# Tuning an antibody Fv against a GIY-YIG nuclease family protein

Target, a GIY-YIG nuclease family protein from Eubacteriales: MDAAKRKDLKDAYRSQTPVGGVYRIRCAGNRRTWVRATRNVAGLQNKFAFSVSIGSCPEPGMRGEWAEYGPQSFSLTVLETLEKKDTQTEREFAEDIAALLDLWNEKNRLDAAD

Starting antibody Fv, heavy chain (VH) and light chain (VL): VH: QVQLQESGPGLVKPSETLSLTCTVSGGSINSKNNYWGWIRQPPGKGLEWIGSILDGETTYYNPSLKSRVTISVDTSKNQFSLKMNSMTAADTAVYYCARYVLNPSSEEPGSYFNSLEYWGQGTLVTVSS VL: QSALTQPPSVSGAPGQRVAISCTGSSANIGPGQFVHWYQQLPRTAPKLLIYGNSERASGVPDRFSGSQSGTSASLVITGLQPEDEADYFCQSYDSILEADVFGTGTKVTVL

In silico complex, binder last:
Amino acid sequence: MDAAKRKDLKDAYRSQTPVGGVYRIRCAGNRRTWVRATRNVAGLQNKFAFSVSIGSCPEPGMRGEWAEYGPQSFSLTVLETLEKKDTQTEREFAEDIAALLDLWNEKNRLDAAD
Amino acid sequence: QVQLQESGPGLVKPSETLSLTCTVSGGSINSKNNYWGWIRQPPGKGLEWIGSILDGETTYYNPSLKSRVTISVDTSKNQFSLKMNSMTAADTAVYYCARYVLNPSSEEPGSYFNSLEYWGQGTLVTVSS
Amino acid sequence: QSALTQPPSVSGAPGQRVAISCTGSSANIGPGQFVHWYQQLPRTAPKLLIYGNSERASGVPDRFSGSQSGTSASLVITGLQPEDEADYFCQSYDSILEADVFGTGTKVTVL
């Protein structure tokens, strides 16, 4: 394994520092919106892209729009990220993510300026 | 509370271009979840959606008007605008600017419908020679 | 022809029930499609009344209710009051036109 490939593997490992956040899925057809949270933004983005590519609806609540407008009408936008601190347990990180989601589910925050 | 106010000429000659501006107060137009629309209503008649702009960048237009309509945003003035070319007497109407907001579903938490909740007071535009 | 059709007018006495239909097609009412309702008092801008078929907007009294069945929607006003005299419009997204569409409008008269 040459030095450039080894560096690429190290960079990929370090980039796996837990970054969670709140995201939105939007259907372009009827502009319906779903707000969700994840402890792994990068993993979620990859999973969503894959679901669109194979035509697999991500959630039961999206089935109507998925059937009517198709997978390509759906987009995912990351609204805010939160990095896990070295001093946090997984449970503490999940609680912070849940609190962030609660803030984003307040009507004024979703409609307000960033 | 968000407030919207239309401004522009009340009289336009046939074939000329209408230019209207909606000034937003009590909130910022440069929000990532902001969706703005223009709707018109001929006197004594129903409502017609003209077009909308999402997140300051993506525009949607009524196909019957698309060839002559442009919607744009000026974030420095907290305004969005409607330009409509080639006006005719059939374009005489009250023009409203409005804001779509995300309203929650009681059936599915964390799910939202996008609906026109805030409207300007409207401005009458008359097309006459 | 309008994509969403409503009766031109309905009337009722104070305290009575009136219903306003909104008739569409599979392109604008049905699974994955949602109907919103607006009240327009004389010489005023429309006001959001019902969203997502049946959800009341903030501050809207519970005598207003909405429903959807098949390719049609309905707005019901119970306990009709003089201030309910207004024009009412349904609205949805039409997937074939790729446009927001409004119903033809219904004038409610309180007798």

Antibody residues are numbered sequentially along each chain. Structures and outcomes alike are computed: nothing here was tested in the lab, and each effect on binding is a model's prediction.

The site on the target combines three kinds of surface. Its strands carry many arginines, including R24, R26, R31, R32 and R36. One helix offers E65, E68 and Y69, and another offers N105, N108, D111 and A112. In the starting model, VH D55 and E108 and VL D100 form salt bridges with arginines. VH Y112, in CDR-H3, reaches V35 and N105, while the VL loops sit around N30, E68 and Y69.

Each trial changes the template, the best design so far. A mutation is carried forward only if the modelled interaction improves.

## Trial 1: VH L102W/VH Y118S/VL Y93M

This trial joins two CDR-H3 mutations to one in CDR-L3, and together they are computed to be strongly unfavorable. The template stays as it is. In it, VH L102 packs against T33 of the target, VL Y93 covers G29, N30 and Y69, and VH Y118 has no steady target contact. The model cannot place the triple mutant with confidence, so there are no new contacts to read, and the trial cannot say which mutation does the harm.

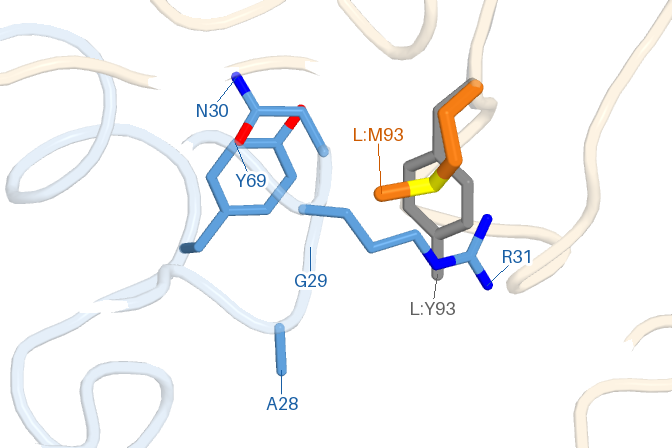
VL Y93M with the old side chain in gray, the new one in orange and target residues A28, G29, N30, R31 and Y69 in blue, the variant laid onto the earlier pose. Each close-up shows one of several predicted models, with close polar atoms joined by dashes; the description keeps to bonds found in a majority of the models.

## Trial 2: VH N33R

With this CDR-H1 mutation, the modelled interaction gets weaker, and the template is kept. N33 makes a hydrogen bond to the target's R24. In the variant the antibody adopts a different pose, and R33 is left with only a backbone hydrogen bond to the target's R63. A likely reason is charge: another arginine is poorly suited to a surface already rich in them.

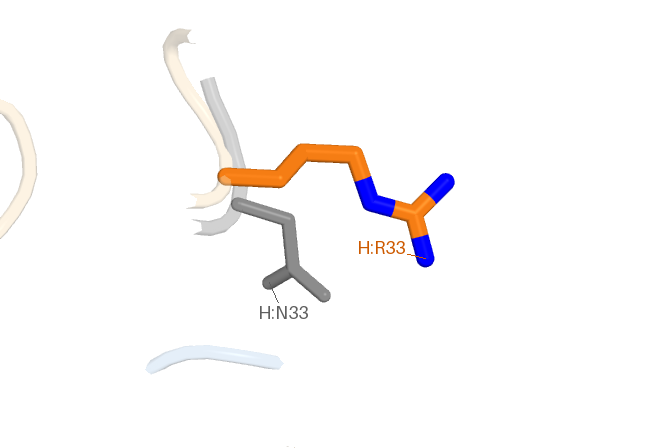
VH N33R, with the old binder laid onto the new pose and no target residue close enough to be drawn.

## Trial 3: VH V101H

The predicted effect of this CDR-H3 mutation is negative, so V101 remains in the template. The valine packs against D111 on the target. The histidine keeps that contact, adds packing on A112 and makes a hydrogen bond to the A112 backbone, while VL Q33 gains packing on E68. On contacts alone the variant looks richer, so they do not explain the result.

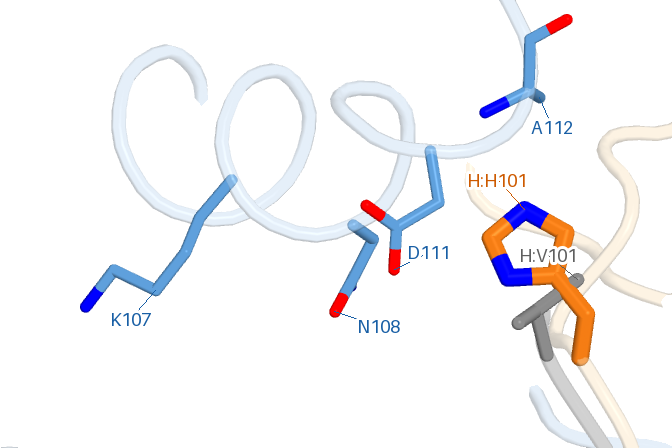
VH V101H beside target residues K107, N108, D111 and A112.

## Trial 4: VH S105W

Putting tryptophan at this CDR-H3 position is strongly disfavored by the calculation, and the template is unchanged. S105 sits at the edge of the contact, only just reaching R32. With W105 the model no longer gives a pose it trusts. Perhaps the much larger side chain does not fit here, although without a reliable pose that remains a guess.

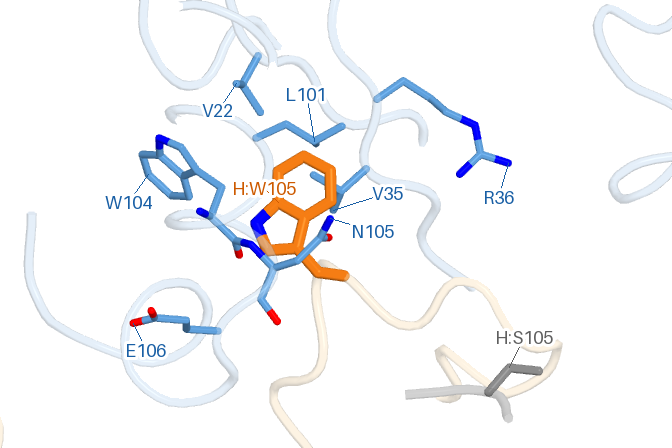
VH S105W, laid onto the earlier pose, with target residues V22, V35, R36, L101, W104, N105 and E106.

## Trial 5: VH N103Y

This CDR-H3 mutation is computed to be favorable, and it joins the template. N103 has no steady contact with the target, whereas Y103 packs against A112. Elsewhere, VH N33 gains packing on L79. VL Q33 swaps its hydrogen bond to E68 for one to the G29 backbone and packs on N30, while VL Y93 loses its packing on Y69 and VL S95 its hydrogen bond to E68. The gain plausibly comes from a large aromatic side chain using nonpolar surface that asparagine left untouched.

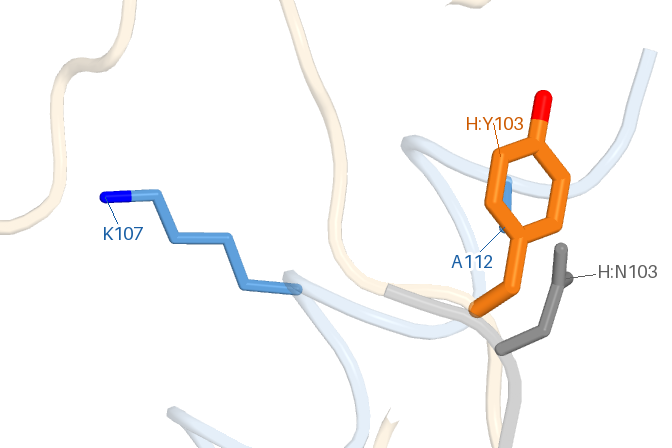
VH N103Y beside target residues K107 and A112.

## Trial 6: VL S95Y

The calculation finds no clear change for this CDR-L3 mutation, so the template keeps its serine. S95 makes only slight contact with G29 and Y69. Y95 packs properly against Y69, and VL F34 gains packing on N30. More contact does not bring a stronger predicted interaction here, and the contacts do not show why.

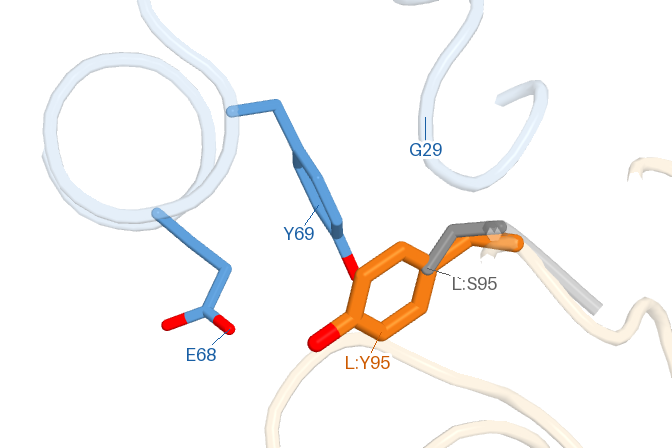
VL S95Y beside target residues G29, E68 and Y69.

## Trial 7: VH Y112S

Here the modelled interaction gets much weaker, and Y112 stays. In the template this CDR-H3 tyrosine packs on V35 and N108, hydrogen-bonds to N105 and N108, and makes backbone hydrogen bonds to R32 and T33. S112 keeps only the backbone pairing with T33. VH Y103 picks up a hydrogen bond to the A112 backbone, which does not make up the loss. Serine is probably too small to replace what the tyrosine side chain provides.

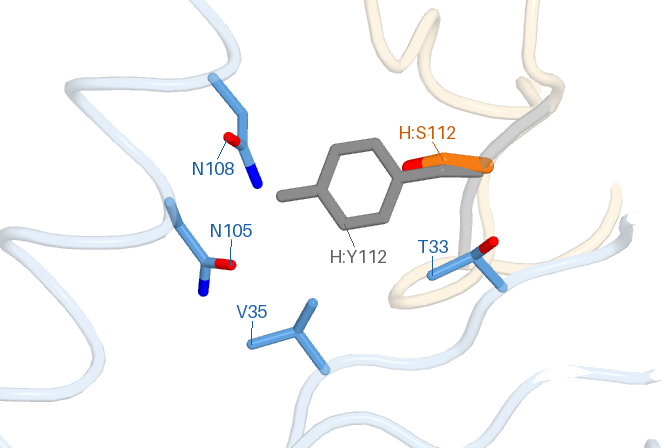
VH Y112S beside target residues T33, V35, N105 and N108.

## Trial 8: VH Y35D

The predicted effect of this CDR-H1 mutation is positive, and D35 enters the template. Y35 hydrogen-bonds to R26 and R31 and packs on R31. D35 gives up the contact with R31 but forms a salt bridge with R26, while VH L54 loses its packing on R26. A negative charge likely suits this arginine-rich patch better than a neutral ring does.

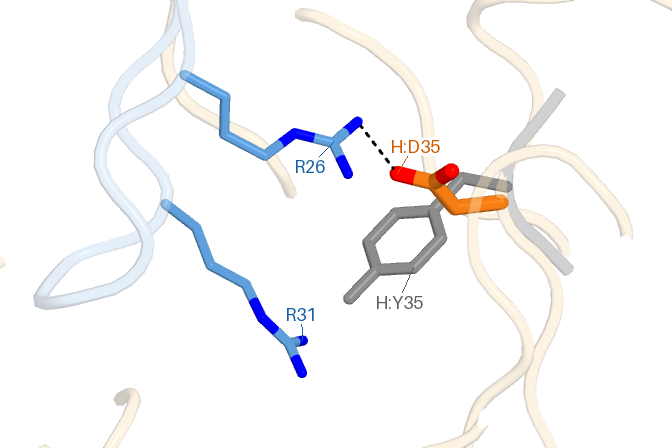
VH Y35D beside target residues R26 and R31.

## Trial 9: VL Q33E

This CDR-L1 mutation is computed to be neither favorable nor unfavorable, and the template keeps Q33. The glutamine hydrogen-bonds to Y69 and the G29 backbone and packs on N30. E33 holds on to Y69 but loses the other two contacts. Other gains, including a salt bridge from VH D55 to R26, sit alongside other losses, such as VH L102's packing on N108. The new acid also lies close to the target's E68, and that repulsion may offset some of the gains.

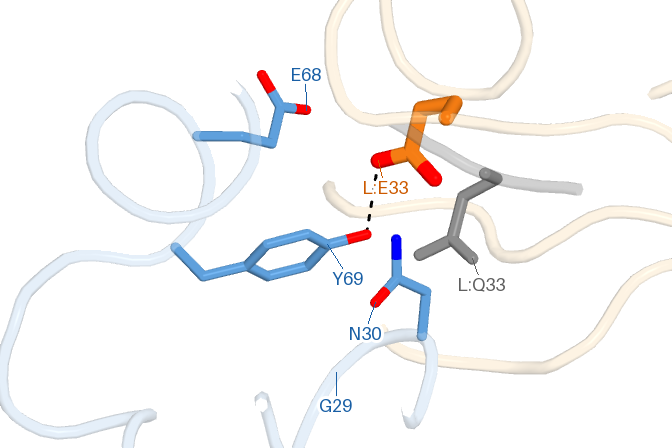
VL Q33E beside target residues G29, N30, E68 and Y69.

## Trial 10: VH R99E

Reversing the charge at this CDR-H3 position leaves the predicted interaction about where it was, so R99 stays. The arginine forms a salt bridge with D111, and E99 has no steady target contact. Meanwhile VH D55 gains a salt bridge with R26, L54 packs on R26 and S52 hydrogen-bonds to R31, though VH L102 and VL Q33 lose contacts. The gains among the arginines may compensate for the lost salt bridge.

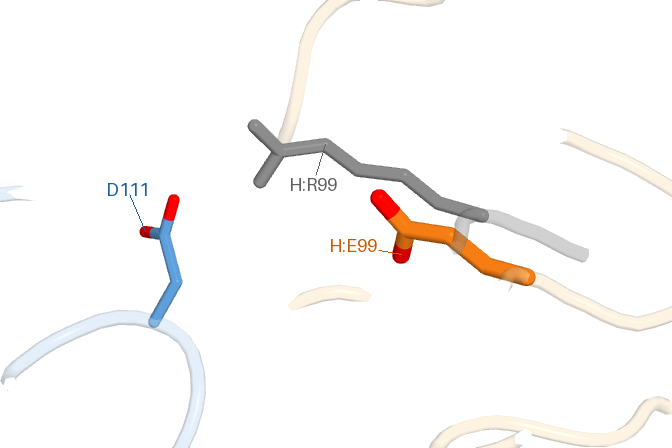
VH R99E beside target residue D111.

## Trial 11: VH D35E

Swapping one acid for another in CDR-H1 makes no real difference to the prediction, and D35 is retained. D35 has its salt bridge with R26. The longer E35 bridges both R26 and R31 and packs on R31, and VH L54 and Y60 also gain contacts with R26. On the VL side, G32 loses its backbone hydrogen bond to Y69, and Q33 loses its contacts with G29 and N30. These losses may cancel the extra reach.

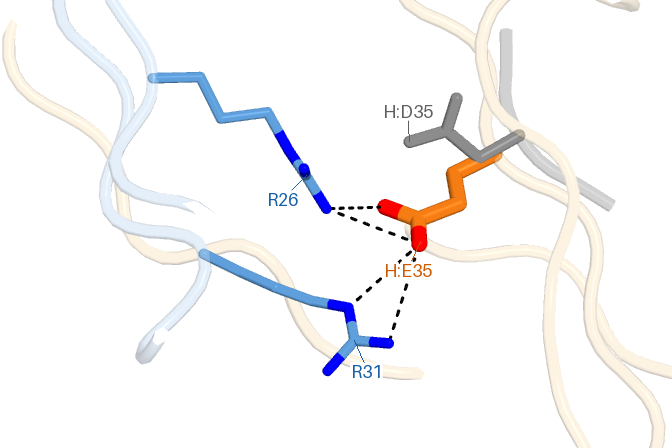
VH D35E beside target residues R26 and R31.

## Trial 12: VL S58G

Removing this CDR-L2 side chain has no clear predicted effect, and the template keeps the serine. S58 packs on A113 and hydrogen-bonds to its backbone, whereas G58 has no steady contact with the target. The model appears to give this small contact little weight.

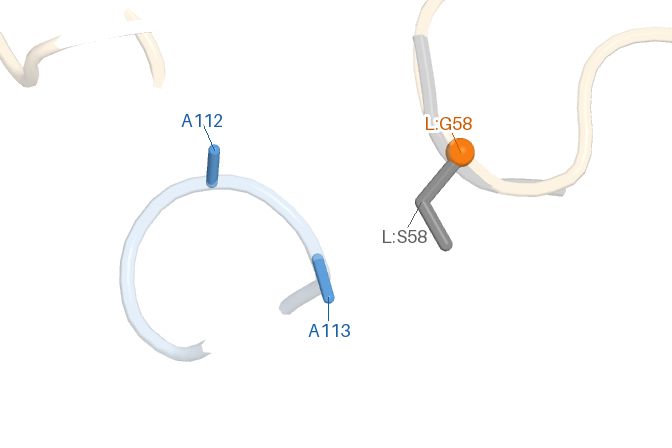
VL S58G beside target residues A112 and A113.

## Trial 13: VH Y112H

Histidine in place of the CDR-H3 tyrosine is strongly disfavored by the calculation, and Y112 stays again. H112 keeps the backbone pairing with T33 and the packing on V35, but loses the contacts with N105 and N108 and the backbone hydrogen bond to R32. Nearby, VH E108 gains a salt bridge with R32 and moves away from the target's E59, yet the result is still poor. An aromatic ring alone seems insufficient; the larger tyrosine, with its hydroxyl, reaches more of the site.

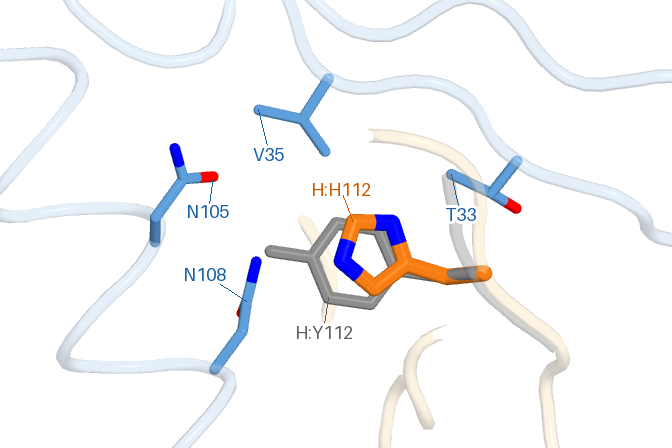
VH Y112H beside target residues T33, V35, N105 and N108.

## Trial 14: VH V101N

The modelled interaction gets weaker with this mutation, so the CDR-H3 valine is kept. V101 packs on D111 and A112. N101 gives up that packing for a hydrogen bond to the D111 backbone, and VH Y112 loses its hydrogen bond to N108, while VH P109 gains a backbone hydrogen bond to R36. A polar side chain may be a poor exchange for valine's nonpolar contact.

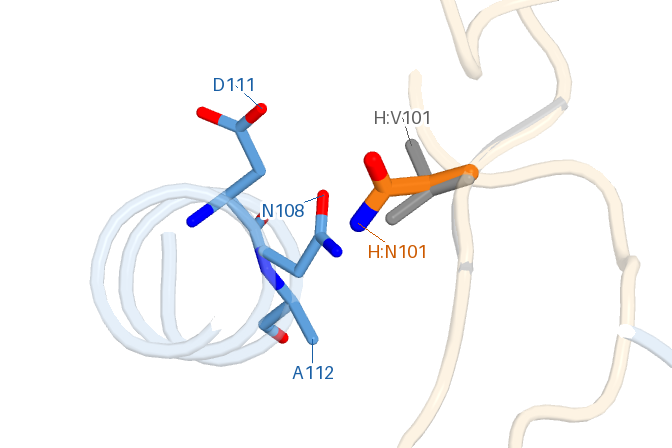
VH V101N beside target residues N108, D111 and A112.

## Trial 15: VH L102F/VH S111L/VL F34R

Two CDR-H3 mutations and one in CDR-L1 are together computed to be strongly unfavorable, and none is carried forward. In the template, VH L102 packs on T33 and N108, VH S111 hydrogen-bonds to R32, and VL F34 packs on R32. The triple mutant has no pose the model trusts. VL F34R would place a positive charge near R32, which may contribute, but the three effects cannot be separated.

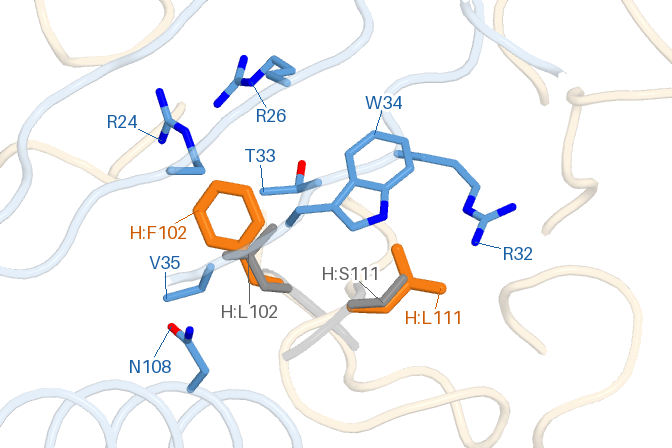
VH L102F and VH S111L beside target residues R24, R26, R32, T33, W34, V35 and N108.

## Trial 16: VL G32R/VL Y93S/VL S95Y

This light-chain trio, one mutation in CDR-L1 and two in CDR-L3, is favored by the calculation and enters the template. R32 keeps the backbone hydrogen bonds of G32 to N30 and Y69, and its side chain adds packing on G64 and Y69. S93 largely gives up Y93's packing on G29 and R31, while Y95 packs on both G29 and Y69. VH N33 also gains a hydrogen bond to N108. The larger side chains at 32 and 95 may together outweigh the loss at 93. S95Y alone made no clear difference on an earlier template, but the credit still cannot be divided.

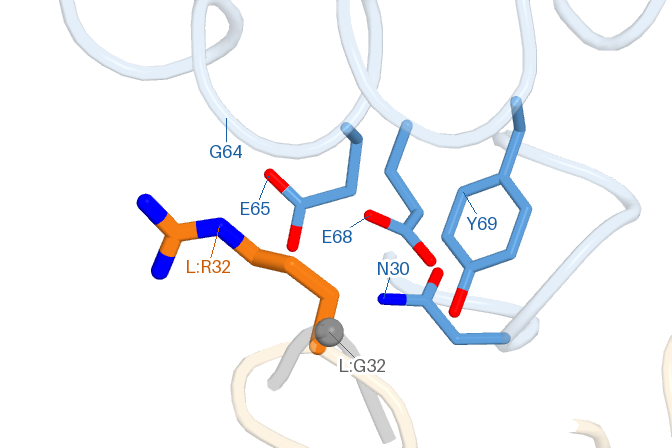
VL G32R beside target residues N30, G64, E65, E68 and Y69.

## The final design

The last template is the overall best, with a large predicted improvement over the starting design. It carries VH Y35D, VH N103Y, VL G32R, VL Y93S and VL S95Y.

Final antibody Fv, VH and VL: VH: QVQLQESGPGLVKPSETLSLTCTVSGGSINSKNNDWGWIRQPPGKGLEWIGSILDGETTYYNPSLKSRVTISVDTSKNQFSLKMNSMTAADTAVYYCARYVLYPSSEEPGSYFNSLEYWGQGTLVTVSS VL: QSALTQPPSVSGAPGQRVAISCTGSSANIGPRQFVHWYQQLPRTAPKLLIYGNSERASGVPDRFSGSQSGTSASLVITGLQPEDEADYFCQSSDYILEADVFGTGTKVTVL

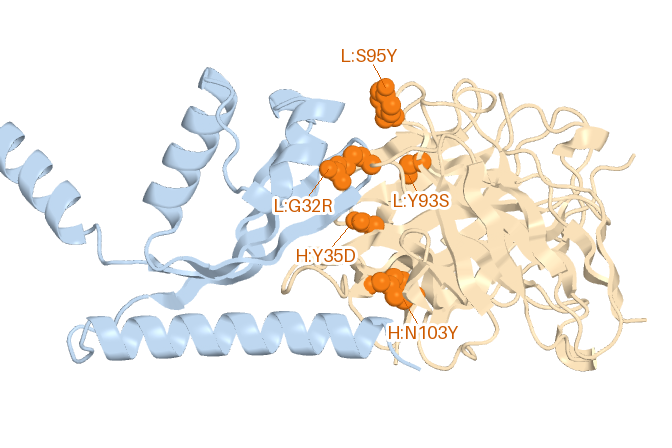
The whole final complex, with the target in pale blue, the binder in pale orange and the side chains that differ from the start as orange spheres.

## What this target wants from a binder

The predictions favor a heavy chain that meets the arginine strands with acids and the N105 to A112 helix with tyrosine and small nonpolar side chains. At VH 35, aspartate is preferred to tyrosine, and glutamate does about as well as aspartate. At VH 33, arginine is disfavored where asparagine works.

In CDR-H3, VH 112 is the most demanding position tested: it needs tyrosine, and both serine and histidine cost a great deal. VH 101 favors valine over histidine or asparagine, even when the replacement gains a hydrogen bond. VH 103 benefits from a tyrosine that can pack on A112, while VH 105 is a place to avoid tryptophan.

On the light chain, arginine at 32, serine at 93 and tyrosine at 95 are favored as a set, with their separate shares unknown. The changes tried at VH 99, VL 33 and VL 58 matter little to the prediction, even where a visible contact disappears. VH 102 and 111 and VL 34 were changed only in combinations that failed to give a trusted pose, so keeping their original residues is the cautious choice rather than a proven need.